Scientist: The target is a CAP domain-containing protein from Xanthocytophaga: MFVANKMCIYSYLISGFVLTSFFMVGCQKEEKDVEDMRSMLTLVNTIRTAGCQCGSDWIPPAQELTWNDTLSIAADNHATDMSKREYFDHISPEGTSPIQRAQQVGYSGLYIGENIARGYSSMQRVIDDWKASESHCKTMMDTLYTEMGAGRSETYWVQEFGSR

The starting minibinder is: MREIVFTEDVGKYIVKIEEIIVDDKNGEPDTSYFVMILAKDGRLVWDFFFKGTLEEVKEFTYKVVGRLLSQ

Co-folded model of the target and the binder:
């Protein structure tokens, strides 16, 4: 994303205070990518509050989740690692599991559900396909979870669900 | 290192628990578990990851499966 700094520096170049304002706005745009992942929470909570057919099982409406920043860091780290090192697995090449990675960045819960996906450029499309998959759907609907985070790198997507 | 350490039929489900061990940054073993709940035909119904002892993950898994069976 470091090409974005060129755009901030250059697009012209009228007066000093205009350049300063434009530069600050550009940096804020990169931070907004993190807020795009919070849209994942909204989509999951829409599914949870409506109830969901997960495979052959109807799962009744569940309480909404809250956003957890530590789970989101873990999800983003895993999505980034999978895209950079070109693998697709819950378990990293070093052998770490989702719960171990979450604890490494400070998550205090003892259990985690994880959904991963690869090959999607649309959040709605990845949500729809997880919803259509029995085990992923049940993970999104599980009433033992109270919070979630999410991350994305290129076409790799990760949800982390937990409780403390 | 990954190894299935527990398999049991529980009602209409099959529970499998895989032990996952990796060295932490100090070289000490760090253990977690991958729990899979399967239908009798092998379909993956639900899964999760757990940190604790094998006895703790078994106890937690029985609570989860008990809830699923009581629906």
């Amino acid at each position: 994303m470091f090409v974005a700094n060129k755009m901030c520096i250059y697009s012209y170049l009228i007066s000093g205070f205009v350049l300063t304002s434009f530069f600050m706005v550009g940096c804020q745009k990169e931070e907004k990518d993190v807020e795009d992942m919070r849209s994942m929470l909204t989509l999951v909570n829409t599914i949870r509050t409506a109830g969901c057919q997960c495979g052959s099982d109807w799962i009744p409406p569940a309480q909404e989740l809250t956003w957890n920043d530590t789970l989101s860091i873990a999800a983003d780290n895993h999505a980034t690692d999978m895209s950079k090192r070109e693998y697709f697995d819950h378990i990293s090449p070093e052998g770490t599991s989702p719960i171990q990675r979450a604890q490494q960045v400070g998550y205090s819960g003892l259990y985690i559900g994880e959904n991963i996906a690869r090959g999607y450029s649309s959040m709605q499309r990845v949500i729809d396909d997880w919803k259509a998959s029995e085990s992923h759907c049940k993970t999104m609907m599980d009433t033992l979870y109270t919070e979630m985070g999410a991350g994305r790198s290129e076409t790799y997507w990760v949800q982390e669900f937990g409780s403390r | 290192m990954r190894e299935i350490v527990f398999t049991e039929d529980v009602g209409k489900y099959i529970v499998k628990i895989e032990e996952i061990i990796v060295d932490d940054k100090n070289g000490e073993p760090d253990t977690s578990y991958f729990v899979m709940i399967l239908a009798k035909d092998g379909r993956l119904v639900w899964d999760f990851f757990f940190k604790g002892t094998l006895e703790e993950v078994k106890e937690f898994t029985y609570k989860v499966v008990g809830r699923l069976l009581s629906q």

Colleague: Every structure and outcome here is a computed prediction, not a laboratory measurement.

Scientist: In the first trial, is p.Ile20Met likely to make the binder stickier toward the target?

Colleague: No, likely less sticky. Ile20, on the binder's second strand, grazes the target's Ile91, Gly95, Ser97 and Gln100. Methionine settles more firmly against Ile91 and Ser97, so the contacts don't explain the loss. The starting design remains the running best.

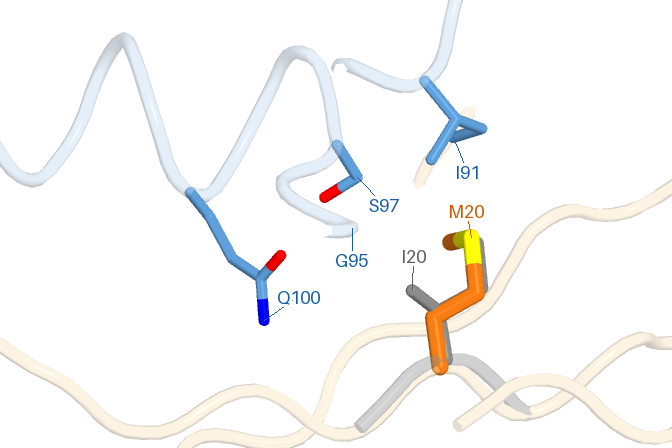
The p.Ile20Met swap, old side chain gray and new orange, with target Ile91, Gly95, Ser97 and Gln100 in blue. The close-ups each come from a single predicted structure, whose polar contacts are dashed; the text counts only contacts that most of the models share.

Scientist: Is the p.Lys51Gln variant predicted to be a poorer binder than the running best?

Colleague: Yes, far poorer. The binder's loop residue Lys51 lies against target Ile99, Gln103 and Leu110, with a backbone hydrogen bond to Leu110. Glutamine keeps all but the Ile99 contact. It may offer too little nonpolar surface for this patch.

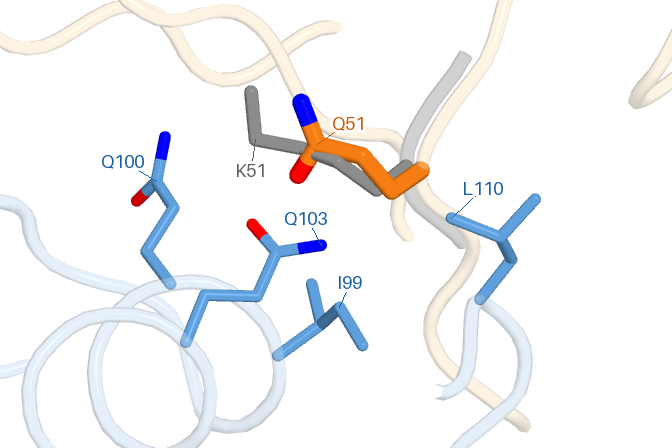
The p.Lys51Gln swap with target Ile99, Gln100, Gln103 and Leu110.

Scientist: For binding, is p.Val45Tyr + p.Arg67Lys an upgrade or a downgrade?

Colleague: A large predicted downgrade. On the binder's fourth strand, Val45 touches target Glu134 and Lys138, while tyrosine meets only Glu134. On the binder's helix, lysine keeps Arg67's hydrogen bond to target Thr143 but loses the Asp142 salt bridge and the Leu144 contact. Either swap could be responsible.

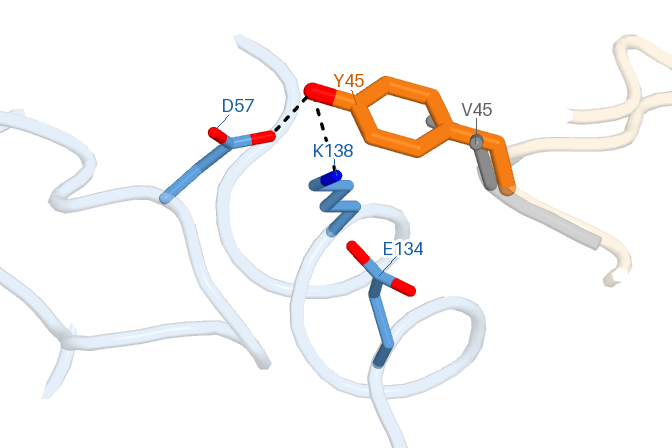
The p.Val45Tyr swap with target Asp57, Glu134 and Lys138.

Scientist: Is p.Arg2Phe + p.Ile20Tyr likely to make the binder stickier?

Colleague: No, likely much less sticky. Arg2, on the binder's first strand, rests on target Ile91, whereas phenylalanine finds no steady partner. The binder's Tyr20 now leans on Ile91, and the pose shifts. Perhaps the rings are hard to accommodate together.

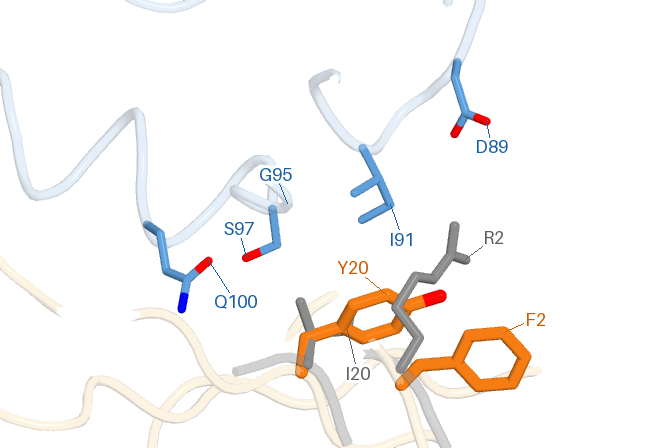
The p.Arg2Phe + p.Ile20Tyr swaps with target Asp89, Ile91, Gly95, Ser97 and Gln100.

Scientist: Is p.Ser32Leu expected to bind more poorly than the running best?

Colleague: Yes, much more poorly. Ser32, on the binder's third strand, hydrogen-bonds to target Ser97 and Gln100. With leucine, the binder cannot be placed reliably. A larger side chain without a hydroxyl probably suits this polar spot badly.

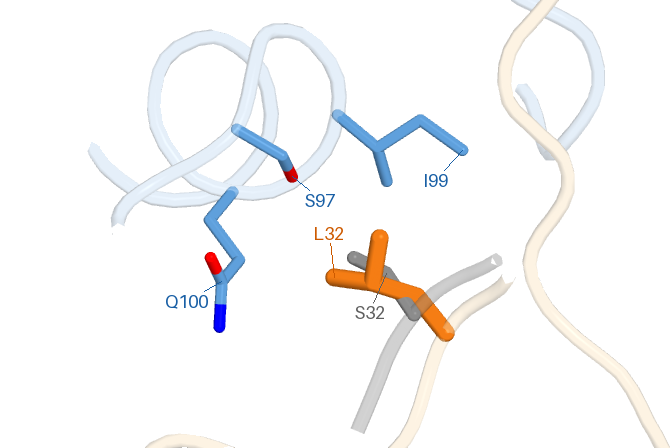
The p.Ser32Leu swap with target Ser97, Ile99 and Gln100.

Scientist: Is p.Met36Tyr + p.Phe60Leu an upgrade or a downgrade?

Colleague: A predicted downgrade. Binder position 36, on the third strand, has no steady target contact either way. Phe60, on the binder's helix, spans target Tyr111 and Leu144, but leucine reaches only Tyr111. The binder's Arg67 also leaves Leu144, although its Phe50 gains contact with target Leu110 and its Lys51 hydrogen-bonds to Gln103. Uncovering Leu144 may be the cost, but neither swap is isolated.

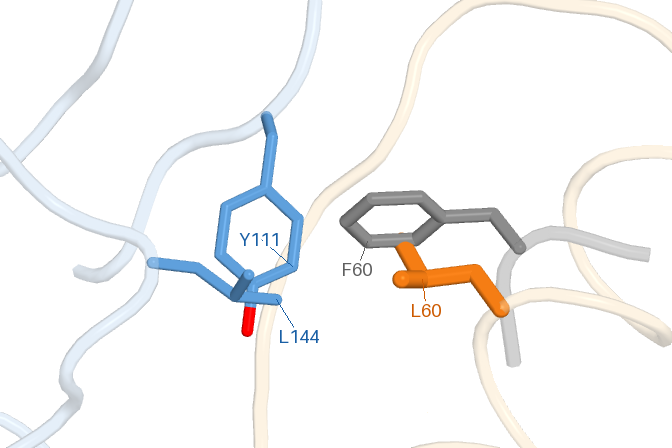
The p.Phe60Leu swap with target Tyr111 and Leu144.

Scientist: Is p.Phe48Trp likely to make the binder stickier?

Colleague: No, likely less sticky. Phe48, on the binder's fourth strand, sits against target Tyr111. Tryptophan instead hydrogen-bonds to Asp142 and touches Leu144, which the binder's Arg67 no longer meets. The bigger ring seems to disturb more than it adds.

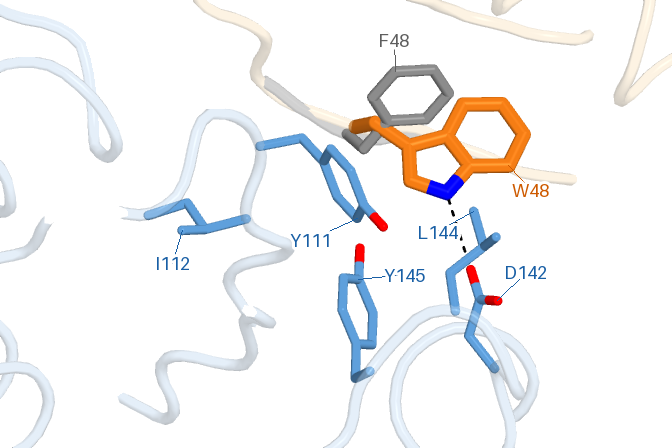
The p.Phe48Trp swap with target Tyr111, Ile112, Asp142, Leu144 and Tyr145.

Scientist: Is p.Arg2Lys + p.Phe60Gln a poorer predicted binder than the running best?

Colleague: Yes, far poorer, and it takes a different pose. Binder position 2 trades target Ile91 for a hydrogen bond to the backbone of Ala132, while position 60 leaves Tyr111 and Leu144 for Phe88. Polar glutamine plausibly cannot hold the original hydrophobic patch, though the lysine may contribute.

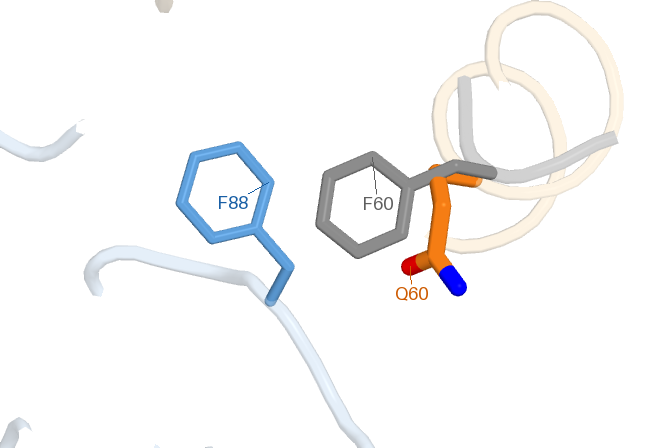
The p.Phe60Gln swap with target Phe88, the old binder laid onto the new pose.

Scientist: Would p.Phe34Arg be an upgrade or a downgrade?

Colleague: A predicted upgrade, and it becomes the running best. Phe34, on the binder's third strand, has no steady target contact, and arginine only brushes target His90. A long polar side chain may suit that spot, but so faint a contact hardly explains the gain.

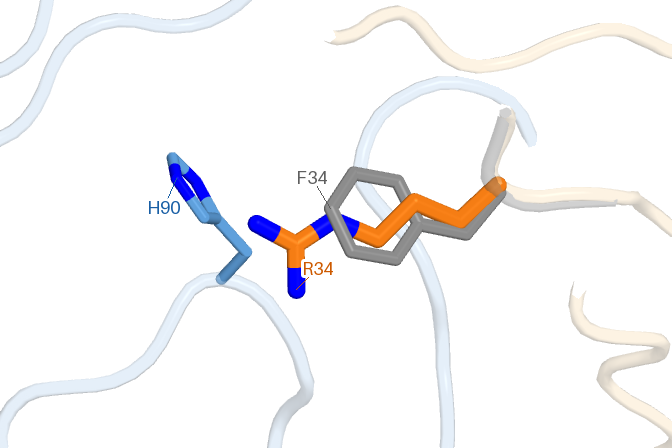
The p.Phe34Arg swap with target His90.

Scientist: Is p.Trp46Asn + p.Val57Ala likely to make that design stickier?

Colleague: Yes, likely stickier, so both swaps join the running best. Trp46, on the binder's fourth strand, presses against target Lys138 and Asp142, whereas asparagine skims those along with Ser135 and Thr139. Position 57, in the binder's helix, has no steady target contact before or after. The binder's Phe48 loses target Tyr111, and its Arg67 loses the hydrogen bond to Thr143. A small neutral amide might fit this polar surface better, but the contacts show no clear gain, and neither swap can take sole credit.

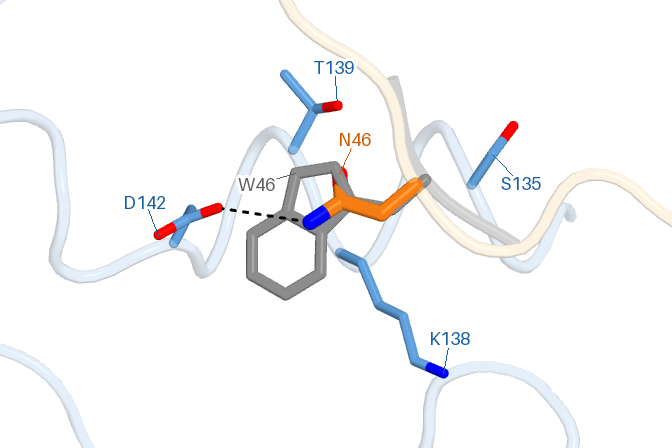
The p.Trp46Asn swap with target Ser135, Lys138, Thr139 and Asp142.

Scientist: Is p.Ser32Trp + p.Phe50Leu predicted to bind more poorly than the running best?

Colleague: Yes, more poorly. Tryptophan gives up the serine's hydrogen bond to target Ser97, instead forming one to Gln100 and lying across Ile99, Gln100 and Gln103. On the binder's fourth strand, leucine turns Phe50's glancing contacts with target Ile99, Leu110 and Tyr111 into a firmer one with Tyr111. However, binder Ile20 loses target Ser97, binder Val22 loses Thr96, and binder Asp30 loses its backbone hydrogen bond to Gln100. Bulk at position 32 may push these neighbors away.

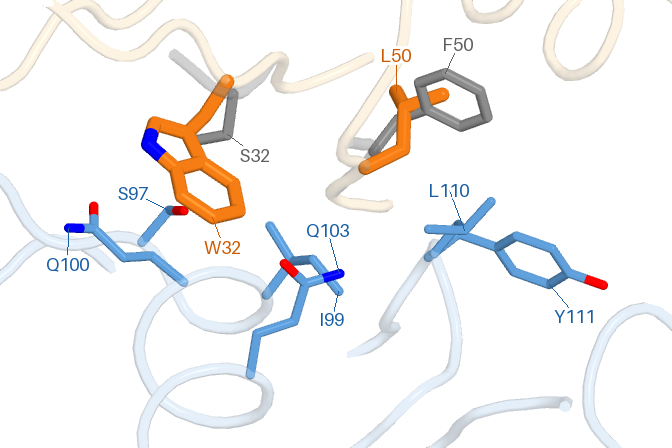
The p.Ser32Trp + p.Phe50Leu swaps with target Ser97, Ile99, Gln100, Gln103, Leu110 and Tyr111.

Scientist: Is p.Leu44Glu + p.Lys51Glu an upgrade or a downgrade?

Colleague: A predicted downgrade. The binder's loop residue Leu44 rests on target Ser135, while glutamate only grazes Ser135 and Glu134. Binder Glu51 retains the lysine's contacts with target Gln103 and Leu110. The binder's Asn46 gains a hydrogen bond to target Thr139, but its Val45 loses Glu134. Negative charge near Glu134 may be unwelcome, though either swap could matter.

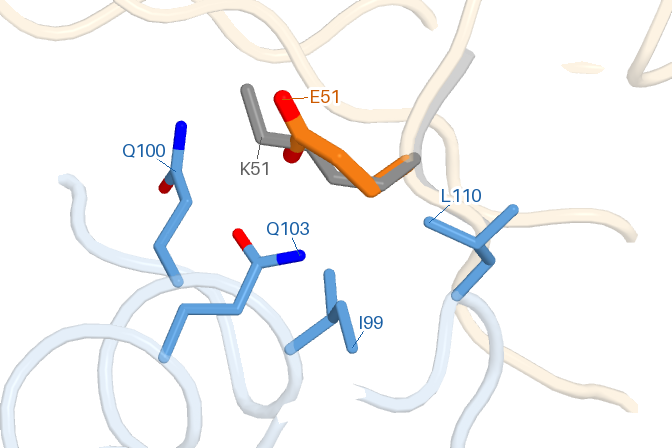
The p.Lys51Glu swap with target Ile99, Gln100, Gln103 and Leu110.

Scientist: Is p.Lys51Ile likely to make the binder stickier?

Colleague: No, likely unchanged, so the lysine stays. Isoleucine keeps the contact with target Gln103 and the backbone hydrogen bond to Leu110, but exchanges packing against Leu110 for Ile99. The binder's Ile20 also slips off target Ser97. This suggests nonpolar surface matters more than positive charge at position 51.

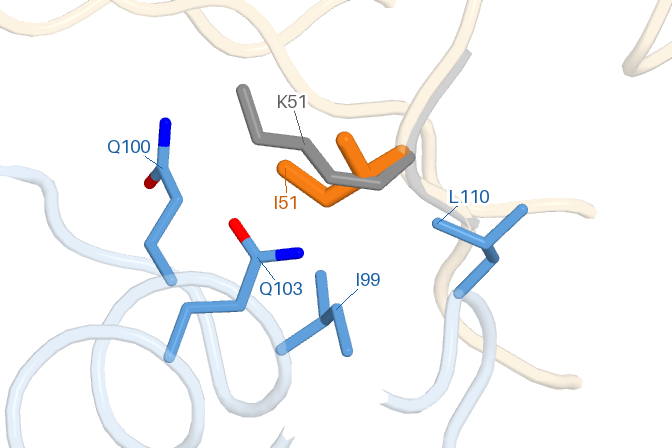
The p.Lys51Ile swap with target Ile99, Gln100, Gln103 and Leu110.

Scientist: Is p.Arg43Lys a poorer predicted binder than the running best?

Colleague: No, an equivalent one, and it is not carried forward. The binder's loop residue Arg43 forms a salt bridge with target Glu134, which lysine scarcely reaches. That bridge appears dispensable, at least while the positive charge remains.

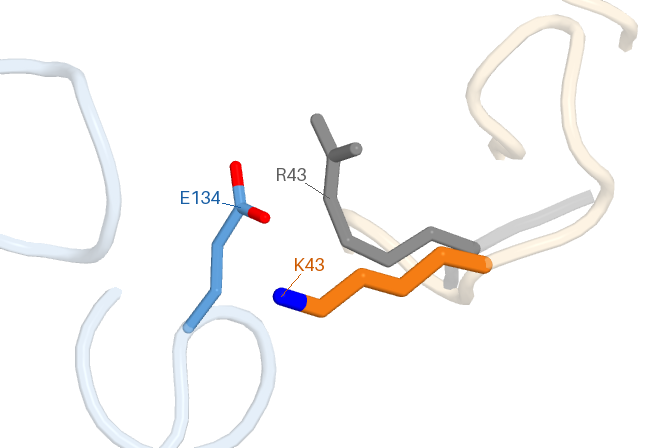
The p.Arg43Lys swap with target Glu134.

Scientist: Is p.Ile20Ser + p.Asn46Asp an upgrade or a downgrade?

Colleague: A large predicted downgrade. Serine replaces Ile20's contact with target Ser97 by a hydrogen bond to the Gly95 backbone. Aspartate, where asparagine only skimmed the surface, hydrogen-bonds to target Thr139 but sits close to the like-charged Asp142. The binder's Arg2 gains a salt bridge with target Asp89. Repulsion, lost packing or both may outweigh the new bonds.

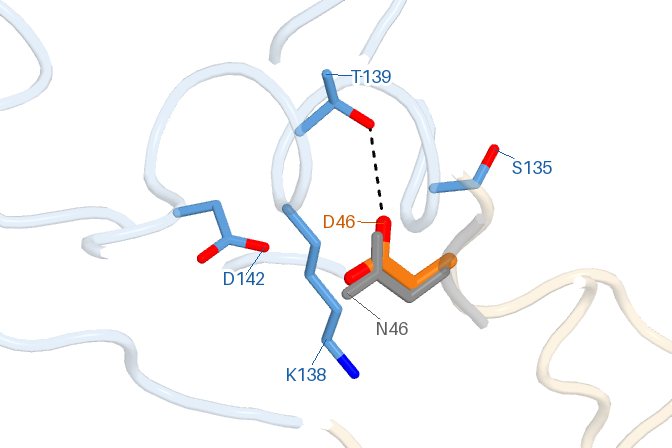
The p.Asn46Asp swap with target Ser135, Lys138, Thr139 and Asp142.

Scientist: Is p.Phe49Leu + p.Phe60Tyr likely to make the binder stickier?

Colleague: No, likely far less sticky, with no dependable pose. Phe49, on the binder's fourth strand, nestles among target His90, Ser97, Pro98 and Ile99, and its backbone hydrogen-bonds to that of Ile112. Leucine may underfill that site, or tyrosine's hydroxyl may sit poorly where Phe60 meets target Tyr111 and Leu144. This trial cannot separate the two.

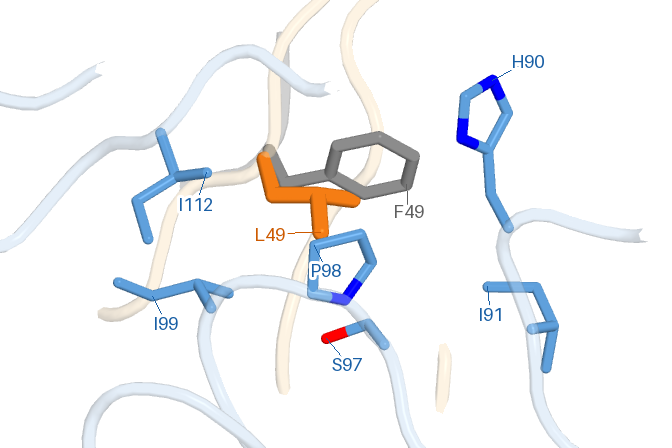
The p.Phe49Leu swap with target His90, Ile91, Ser97, Pro98, Ile99 and Ile112, the variant laid onto the earlier design's pose.

Scientist: Which design is best overall?

Colleague: The one carrying p.Phe34Arg + p.Trp46Asn + p.Val57Ala, predicted to bind far better than the start, with a confidently modelled interface. Its sequence is: MREIVFTEDVGKYIVKIEEIIVDDKNGEPDTSYRVMILAKDGRLVNDFFFKGTLEEAKEFTYKVVGRLLSQ

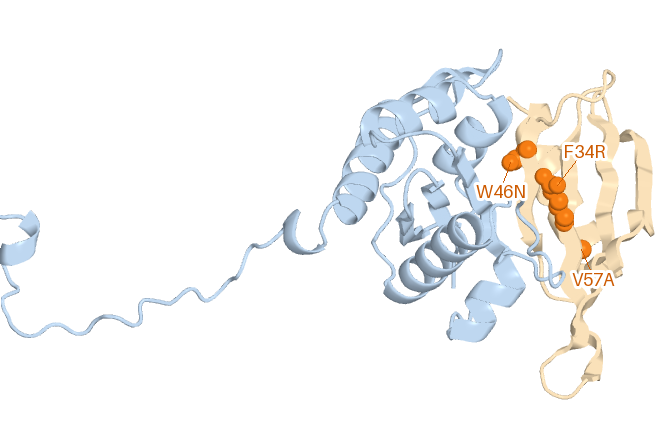
The final complex, target pale blue and binder pale orange, with side chains that differ from the start as orange spheres.

Scientist: What does this target want from a binder?

Colleague: The predictions favor a small hydrogen-bonding side chain at binder position 32, facing target Ser97 and Gln100, flanked by Ile20, Val22 and Asp30. They favor lysine or isoleucine at 51, near target Gln103 and Leu110, and arginine at 34. Arginine or lysine serves at 43, beside target Glu134.

With less certainty, because these positions changed only in pairs, they favor the binder's Phe49 by target Pro98 and Ile99, its Phe60 over Tyr111 and Leu144, and its Arg67 paired with Asp142. The same goes for the binder's Arg2, Leu44, Val45, Asn46 and Ala57.

They argue against bulk at binder positions 32 and 48, glutamine at 51, replacing Ile20, and probably acidic side chains near the target's Glu134 and Asp142.